Scientist: How does a nanobody grip a surface where acidic side chains surround a few greasy ones, and a glycine loop offers only backbone? That is the problem at this site on the bacterial nucleoid-associated protein HY22_11970.

The target sequence is: MQLKDMAGMLKQVQQMSQKMEEVQRELEKITVSGEAGGGMVKVVANGKQRILKIDIEKDLLKPEEVDMAQDLIVAAVNKALEESTRVAQEEMVKITGGLMQGGGMDFLKDLNLGS

The starting nanobody is: EVQLVESGGGLVQPGGSLRLSCAASGFTFNSNDFIHWVRRAPGKGEELVARLYLDSGTTYYADSVKGRFTISADISKNTAYLQMNSLRVEDTAVYYCARERIIYRDGYPPDLFEHWGQGTLVTVSS

This is the structural model for those sequences.
Amino acid sequence: MQLKDMAGMLKQVQQMSQKMEEVQRELEKITVSGEAGGGMVKVVANGKQRILKIDIEKDLLKPEEVDMAQDLIVAAVNKALEESTRVAQEEMVKITGGLMQGGGMDFLKDLNLGS
Amino acid sequence: EVQLVESGGGLVQPGGSLRLSCAASGFTFNSNDFIHWVRRAPGKGEELVARLYLDSGTTYYADSVKGRFTISADISKNTAYLQMNSLRVEDTAVYYCARERIIYRDGYPPDLFEHWGQGTLVTVSS
């Protein structure tokens, strides 16, 4: 491997790293939602899979409804997280020109574990 | 194939009544199901009209329809219903039937599967 080939490879890595940082910044700004029980539970998350808000109908906040409420909360959160994954993949494609299709969120998780 | 098929829509005068049906095929309604009636009026988003939890029989109605609409189900016929009385022009919409079921799989959190019908048009006009 020649030195000029090594320099070219390093530039490509730097450019991808900058694009990944841009993806991270944009994902924090994107919001998504999930619902369950015909809207009895509504969840808002961002593109970095952080839950921002959970709205629960007061009728679910009764002792006799605890099991159903918990199941609906889990379902709504997971729907919001699925949407977060979808928009993160779309944003990755948009910013990187498709170089990281299909695996962008998992790859970004590895880069973000140290934060 | 899992299907929900709505019927019973049509043209009716203000003050009239309609009964919508939602027939399920490819699966059987059970106690883990929530049945929903949702409507979409021209130029408006979706509105939850009524919800029935089959286990407890607990119901919900939008304020706009309370006292006029009744959701029910006949498990032996695998069919849900929306009885609509005292209809108003503002009830004009496409009405959708939906089923939500909580699904449990070993090693996974609870998931929710929705199935929607195609919708049936209700027009309330003089």
């Amino acid at each position: 491997m020649q030195l000029k080939d090594m320099a070219g490879m390093l530039k490509q890595v730097q450019q991808m790293s900058q694009k990944m940082e841009e993806v991270q910044r944009e994902l924090e700004k994107i919001t998504v939602s999930g619902e369950a029980g015909g809207g009895m539970v509504k969840v808002v998350a961002n593109g970095k899979q952080r839950i921002l808000k959970i709205d629960i109908e007061k009728d679910l906040l009764k002792p006799e409804e605890v099991d159903m409420a918990q199941d609906l909360i889990v379902a709504a959160v997971n729907k919001a997280l699925e949407e977060s994954t979808r928009v993160a993949q779309e944003e990755m494609v948009k910013i990187t020109g498709g170089l990281m299709q299909g695996g962008g969120m998992d790859f970004l998780k590895d880069l973000n574990l140290g934060s | 194939e899992v299907q929900l098929v709505e019927s019973g829509g049509g043209l009716v005068q203000p003050g009239g009544s309609l009964r919508l049906s939602c027939a399920a095929s490819g699966f059987t309604f059970n106690s883990n199901d929530f049945i929903h009636w949702v409507r979409r009026a021209p130029g408006k988003g979706e509105e939850l009209v009524a919800r029935l939890y089959l286990d407890s029989g607990t119901t919900y109605y939008a304020d706009s329809v309370k006292g006029r609409f009744t959701i029910s189900a006949d498990i032996s016929k695998n069919t849900a219903y929306l009885q609509m009385n005292s209809l108003r022009v503002e009830d004009t919409a496409v009405y959708y039937c939906a089923r939500e079921r909580i699904i449990y799989r070993d090693g996974y959190p609870p998931d929710l599967f929705e199935h929607w019908g195609q919708g049936t048009l209700v027009t309330v006009s003089s």

Colleague: Every structure and every outcome here comes from computational prediction, with nothing measured. Numbering runs sequentially along each chain, without an antibody scheme.

At the start, the binder's CDR1 rests Phe34 against target Met40, Met68 and Leu72, and His36 against Gly37. In CDR2, Arg51 reaches the target's glycine loop, Met40 and Glu57, while Tyr53 meets target Met68. From CDR3, Glu100 contacts the glycine loop, Ile102 and Tyr104 meet target Asp71, and Leu112 lies against target Ala36 and Ala75.

Scientist: What does L52I do in CDR2?

Colleague: It is predicted to be deleterious. Binder Leu52 has no lasting contact with the target, yet with isoleucine the nanobody cannot be placed reliably. The contacts do not explain this, and the starting design remains the running best.

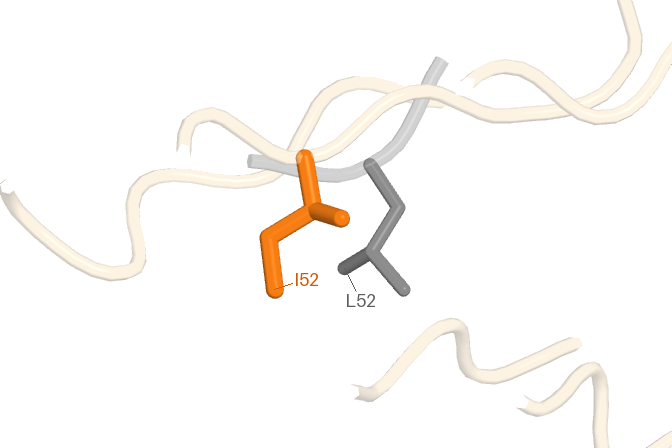
Close-up of L52I, with the old side chain gray and the new one orange; target residues, blue in these close-ups, are too distant to appear here. Dashes in these pictures mark polar contacts in a single prediction; the text follows the consensus of the predictions, so the two can differ.

Scientist: And S56R+T58P+I102L, across CDR2 and CDR3?

Colleague: That design is predicted to be beneficial and becomes the running best. Where Ser56 had no stable partner, Arg56 forms a salt bridge with target Glu65. Pro58 gives up threonine's faint contact with that glutamate. Leu102 lies against target Leu72 instead of Asp71, plausibly a better match for a hydrocarbon side chain, though binder Leu112 loses target Ala75. No one mutation can take the credit.

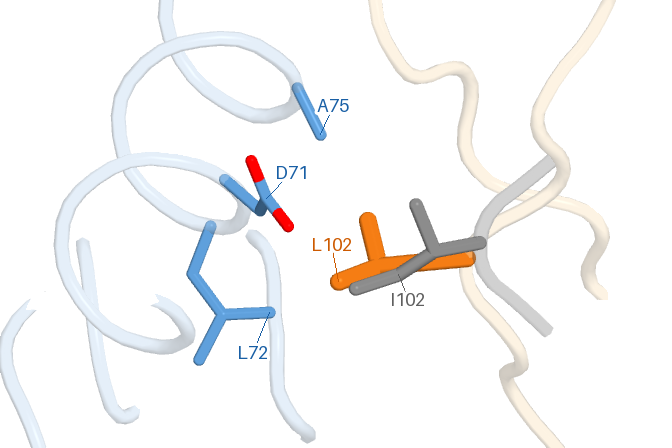
I102L is shown with target Asp71, Leu72 and Ala75.

Scientist: With those carried forward, how does R51Q fare?

Colleague: The mutation is predicted to be deleterious. In the running best, Arg51 hydrogen-bonds to the target's Gly38 backbone, leans on Gly38 and Met40, and pairs with Glu57. Glutamine leaves the binding arrangement uncertain. Shorter and uncharged, it probably cannot serve all those partners.

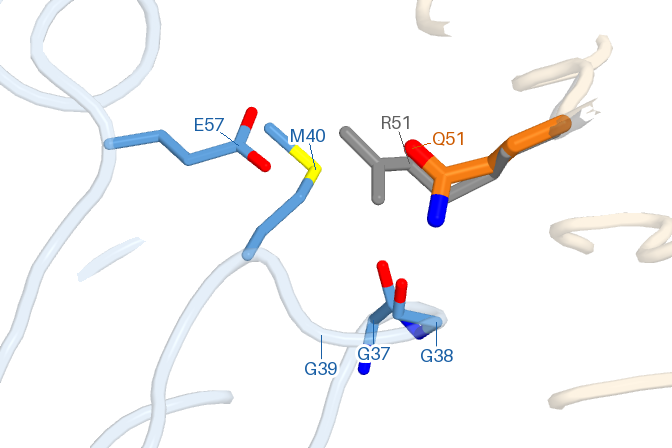
R51Q is overlaid on the earlier pose, near target Gly38, Met40 and Glu57.

Scientist: What about N32Y in CDR1?

Colleague: It too is predicted to be deleterious. Binder Asn32 makes no consistent target contact, and the bulkier tyrosine yields no well-defined complex. No lost interaction at this position accounts for the result.

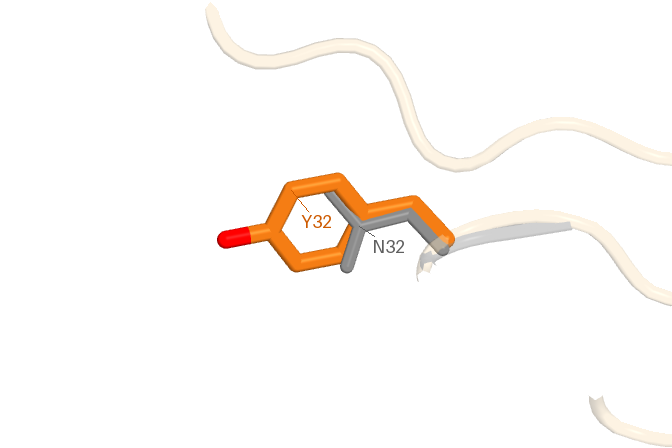
N32Y is overlaid on the earlier pose, with no target residue close enough to draw.

Scientist: Suppose the design carries R51K+E100N+L112E?

Colleague: That combination is predicted to be strongly deleterious, with no dependable placement. Lysine keeps Arg51's charge but lacks its branched hydrogen-bonding head. Asparagine shortens and neutralizes Glu100, which bonded to the backbone of target Gly37 and Gly38. Glutamate puts a charge where Leu112 touched target Ala36 and Lys79. Any of these could contribute.

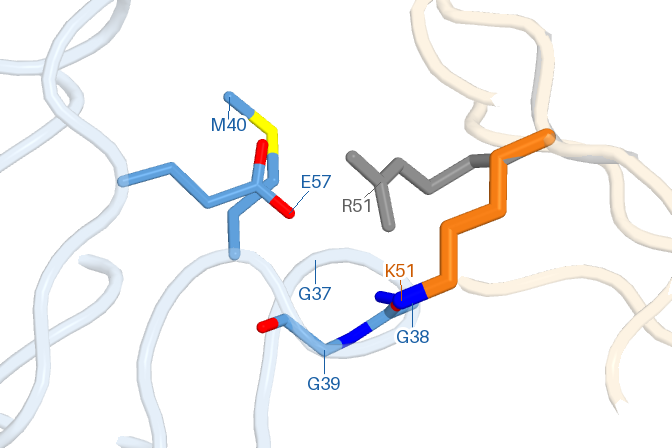
R51K is overlaid on the earlier pose, beside the target's glycine loop, Met40 and Glu57.

Scientist: What happens with E100L alone?

Colleague: Even alone, it is predicted to be strongly deleterious. The binder's glutamate can accept hydrogen bonds from the backbone amides of target Gly37 and Gly38, whereas a leucine side chain cannot, and no convincing complex emerges. This suggests that the exposed backbone needs a polar partner.

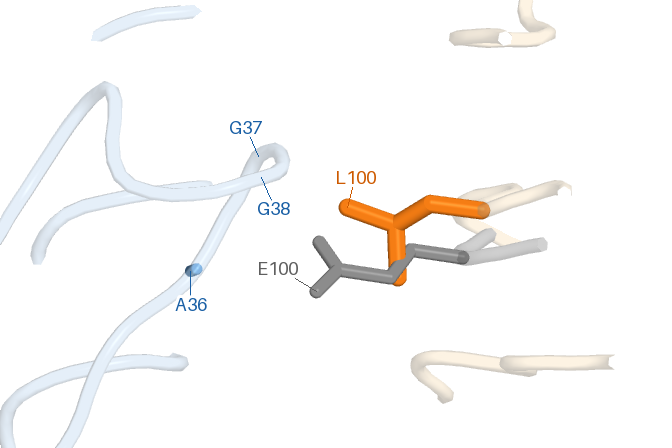
E100L is shown with target Ala36, Gly37 and Gly38.

Scientist: How does R56S+L102P+Y104R compare with the running best?

Colleague: It is predicted to be deleterious, and the binder's position becomes uncertain. Serine removes the charge facing target Glu65, proline constrains CDR3 where leucine met target Leu72, and arginine replaces the tyrosine that hydrogen-bonded to target Asp71. Offering that aspartate a positive charge does not rescue the set, though the separate effects are unknown.

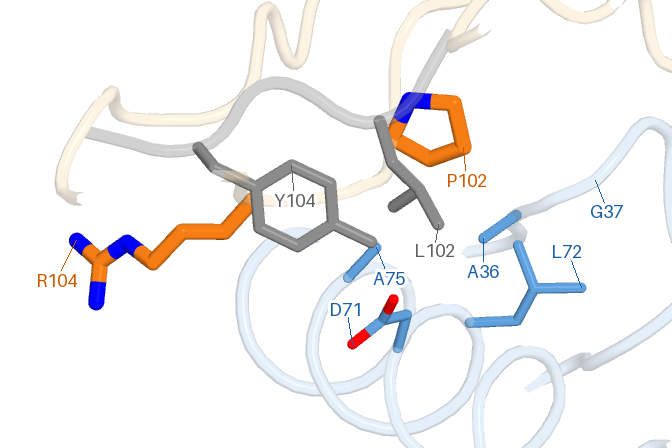
L102P+Y104R is shown with target Asp71, Leu72 and Ala75.

Scientist: And threonine in CDR2, as R51T?

Colleague: Threonine is predicted to be deleterious, leaving no reliable binding arrangement. It has a hydroxyl, but is presumably too short to span target Gly38, Met40 and Glu57 as arginine does, and it cannot form the salt bridge.

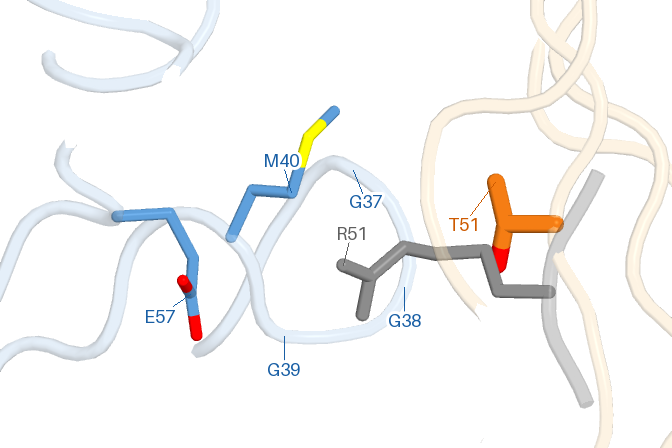
R51T is shown with target Gly38, Met40 and Glu57.

Scientist: What comes of F113D in CDR3?

Colleague: This mutation is predicted to be beneficial, and it joins the running best. Neither phenylalanine nor aspartate contacts the target steadily, so the effect looks indirect. Binder Glu100 gains contact with target Ala36, binder Leu112 regains target Ala75, and binder Asp111 no longer sits near the like-charged target Glu82. CDR3 may be settling into a closer fit with less repulsion.

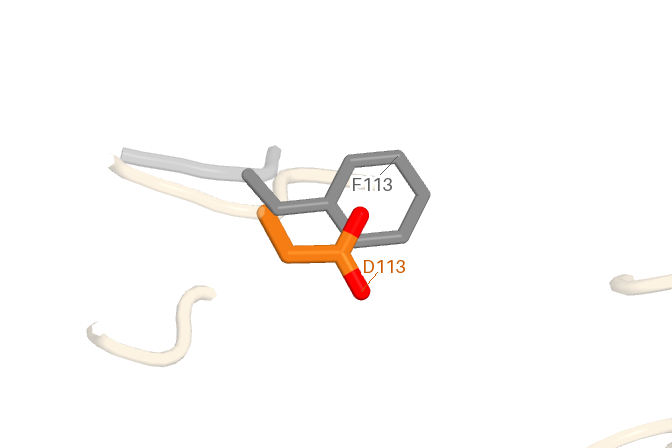
F113D is shown with no target residue close enough to draw.

Scientist: Next door, what does L112D do?

Colleague: There, aspartate is predicted to be strongly deleterious. Leu112 covers target Ala36, Ala75 and Lys79, and the mutant cannot be positioned with confidence. Although the lysine might seem to invite an acid, the alanines and the lysine's hydrocarbon stem probably make this a nonpolar patch.

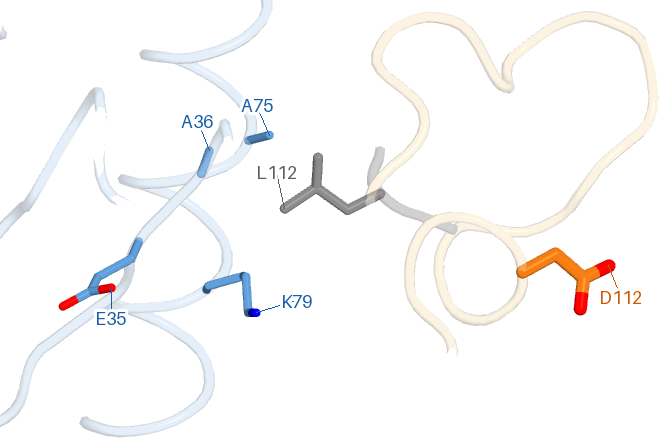
L112D is overlaid on the earlier pose, near target Glu35, Ala36, Ala75 and Lys79.

Scientist: What is the outcome for R51Y+R56E+L102G?

Colleague: Together they are predicted to be strongly deleterious, with no clear docking arrangement. The binder gives up the arginines paired with target Glu57 and Glu65, and Glu56 may repel the latter. Glycine also removes the side chain that now touches target Asp71 and Leu72. The damage cannot be apportioned among them.

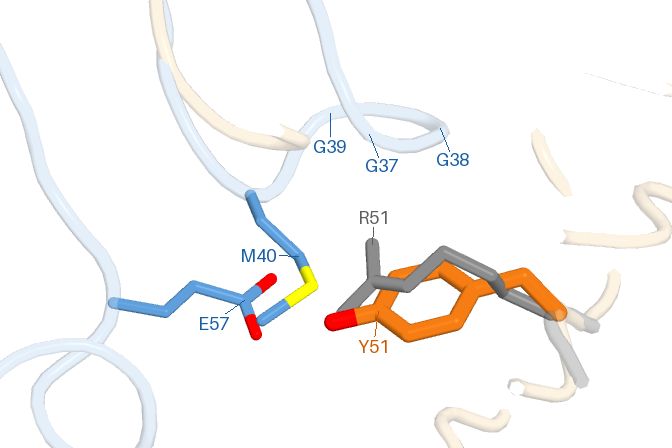
R51Y is overlaid on the earlier pose, with target Gly38, Met40 and Glu57.

Scientist: How about an aromatic ring, with L112Y?

Colleague: That is predicted to be strongly deleterious as well. Tyrosine keeps leucine's contacts with target Ala36 and Lys79 but loses Ala75. So modest a change only partly explains so large a drop. Taken with the aspartate result, it suggests that this patch favors leucine's shape as well as its greasiness.

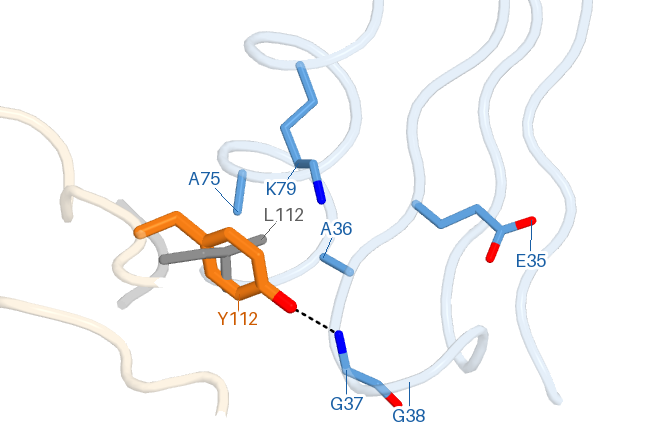
L112Y is shown with target Ala36, Ala75 and Lys79.

Scientist: Where does R51N land?

Colleague: It is predicted to be deleterious. Asparagine still touches target Gly38 and hydrogen-bonds to its backbone, but the Met40 contact and Glu57 salt bridge are gone. The backbone bond alone seems insufficient, pointing to arginine's reach and charge, which glutamine and threonine also lack.

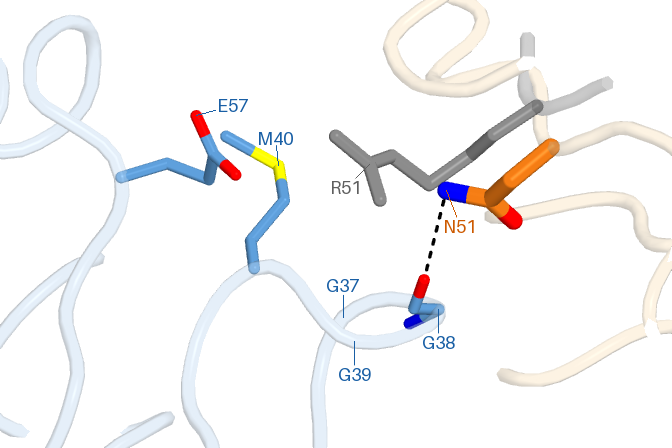
R51N is shown beside the target's glycine loop, Met40 and Glu57.

Scientist: And F34Y+L102P+P110V, in CDR1 and CDR3?

Colleague: This design is predicted to be strongly deleterious and gives no trustworthy complex. Tyrosine adds a hydroxyl where Phe34 nestled against target Gly37, Met40 and Leu72. CDR3 gains a proline where it met target Asp71 and Leu72, and loses one that rested on Asp71 and Val74. A buried hydroxyl or a reshaped loop could be responsible.

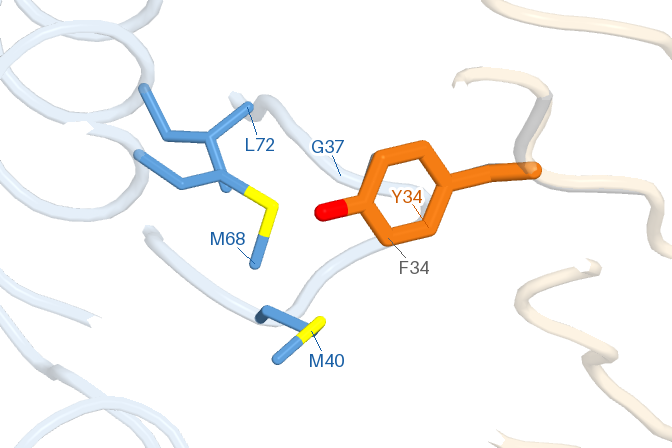
F34Y is overlaid on the earlier pose, among target Gly37, Met40, Met68 and Leu72.

Scientist: What does R56Y do in CDR2?

Colleague: The swap is predicted to be neutral, so the running best keeps Arg56. Tyrosine trades the salt bridge to target Glu65 for glancing contacts with Glu65 and Met68. That bridge therefore appears dispensable in this setting.

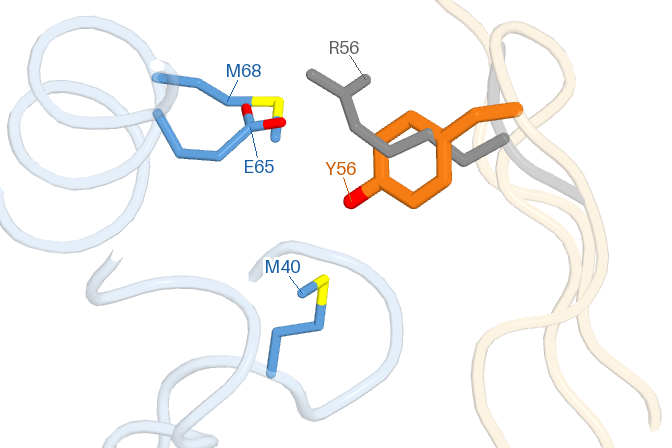
R56Y is shown with target Met40, Glu65 and Met68.

Scientist: And the same residue nearby, as P58Y?

Colleague: Here tyrosine is predicted to be beneficial, and it is carried forward. Pro58 had no steady partner, whereas Tyr58 lies against target Met40, Asp59 and Glu65 and hydrogen-bonds to Glu65. A ring tipped with a hydroxyl seems well suited to this mixed greasy and acidic surface. Binder Arg51 also gains a bond to the target's Gly37 backbone, and binder Arg56 settles against Glu65.

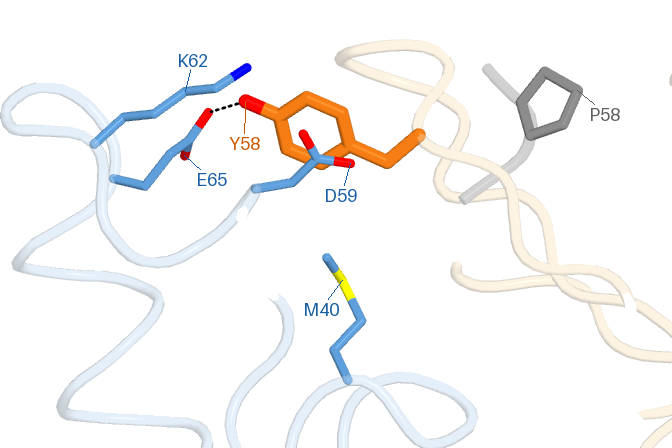
P58Y is shown with the old binder overlaid on the new pose, near target Met40, Asp59, Lys62 and Glu65.

Scientist: From there, what about R51E+R56K+Y104I?

Colleague: The set is predicted to be strongly deleterious. Binder Glu51 bonds to the backbone of target Gly38 and Gly39, but loses Met40 and the Glu57 salt bridge. Lys56 preserves the pairing with target Glu65, while Ile104 touches target Asp71 without tyrosine's hydrogen bond. Charge reversal near Glu57 is a plausible cause, though this design does not isolate it.

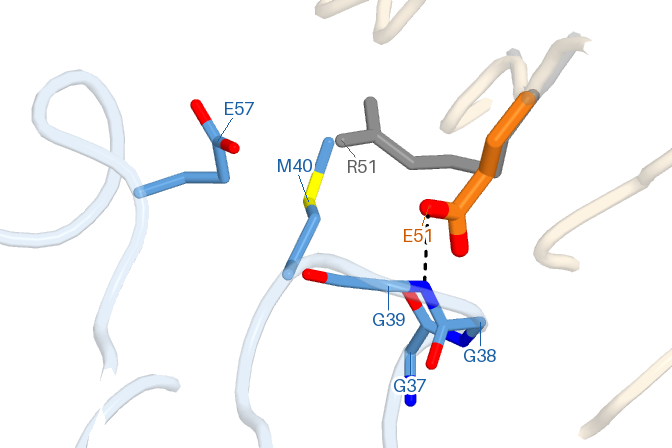
R51E is shown with target Gly37, Gly38, Gly39, Met40 and Glu57.

Scientist: How does F34I+Y53R+P110T fare?

Colleague: It is predicted to be strongly deleterious. Ile34 keeps target Gly37 and Met40 but misses Leu72. Arg53 exchanges target Met68 for Met40 and a salt bridge with Glu65. Thr110 lets go of target Asp71 and Val74, which binder Pro109 takes over. Binder Arg51 also loses its Gly37 bond, and Tyr58 loses target Met40 and Asp59. The new salt bridge apparently cannot offset the disturbed fit.

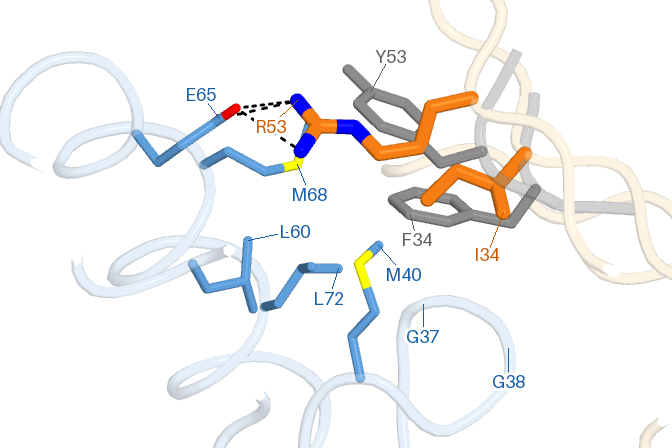
F34I+Y53R is shown with target Met40, Glu65, Met68 and Leu72.

Scientist: Which design is best overall?

Colleague: The one carrying S56R+T58Y+I102L+F113D relative to the start. Together these mutations are predicted to be strongly beneficial, though confidence in the modelled interface is only moderate.

Its sequence is: EVQLVESGGGLVQPGGSLRLSCAASGFTFNSNDFIHWVRRAPGKGEELVARLYLDRGYTYYADSVKGRFTISADISKNTAYLQMNSLRVEDTAVYYCARERLIYRDGYPPDLDEHWGQGTLVTVSS

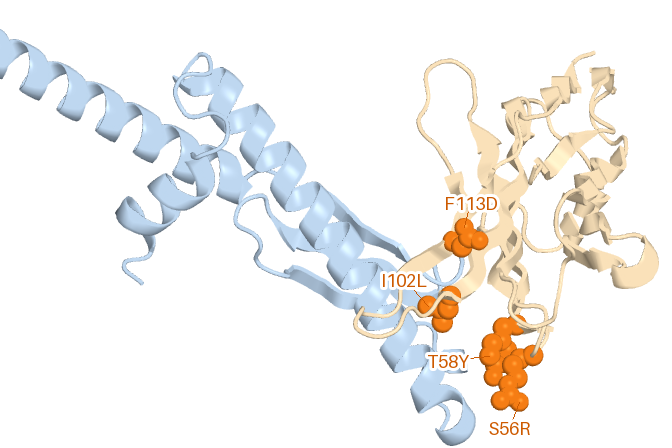
The whole final complex is shown with the target pale blue, the binder pale orange and the side chains that differ from the start as orange spheres.

Scientist: So what does this target want from a binder?

Colleague: The predictions favor polar partners for its glycine loop: glutamate at binder position 100, and arginine at 51, which also reaches target Met40 and Glu57. They favor leucine at 112 against the target's alanines, and tyrosine at 58, where target Met40 meets Asp59 and Glu65. Aspartate is preferred to phenylalanine at 113, apparently indirectly, while 56 accepts arginine or tyrosine.

Binder Phe34, Tyr53, Leu102, Tyr104 and Pro110 cover the target's helix from Met68 to Val74 with rings and nonpolar side chains, but they change only in combinations, so their individual importance is less certain.

The predictions argue against shorter, uncharged residues at 51, a hydrocarbon side chain at 100, and an acid or a bulky ring at 112. They also caution against treating positions without target contacts, such as binder Asn32 and Leu52, as free to change.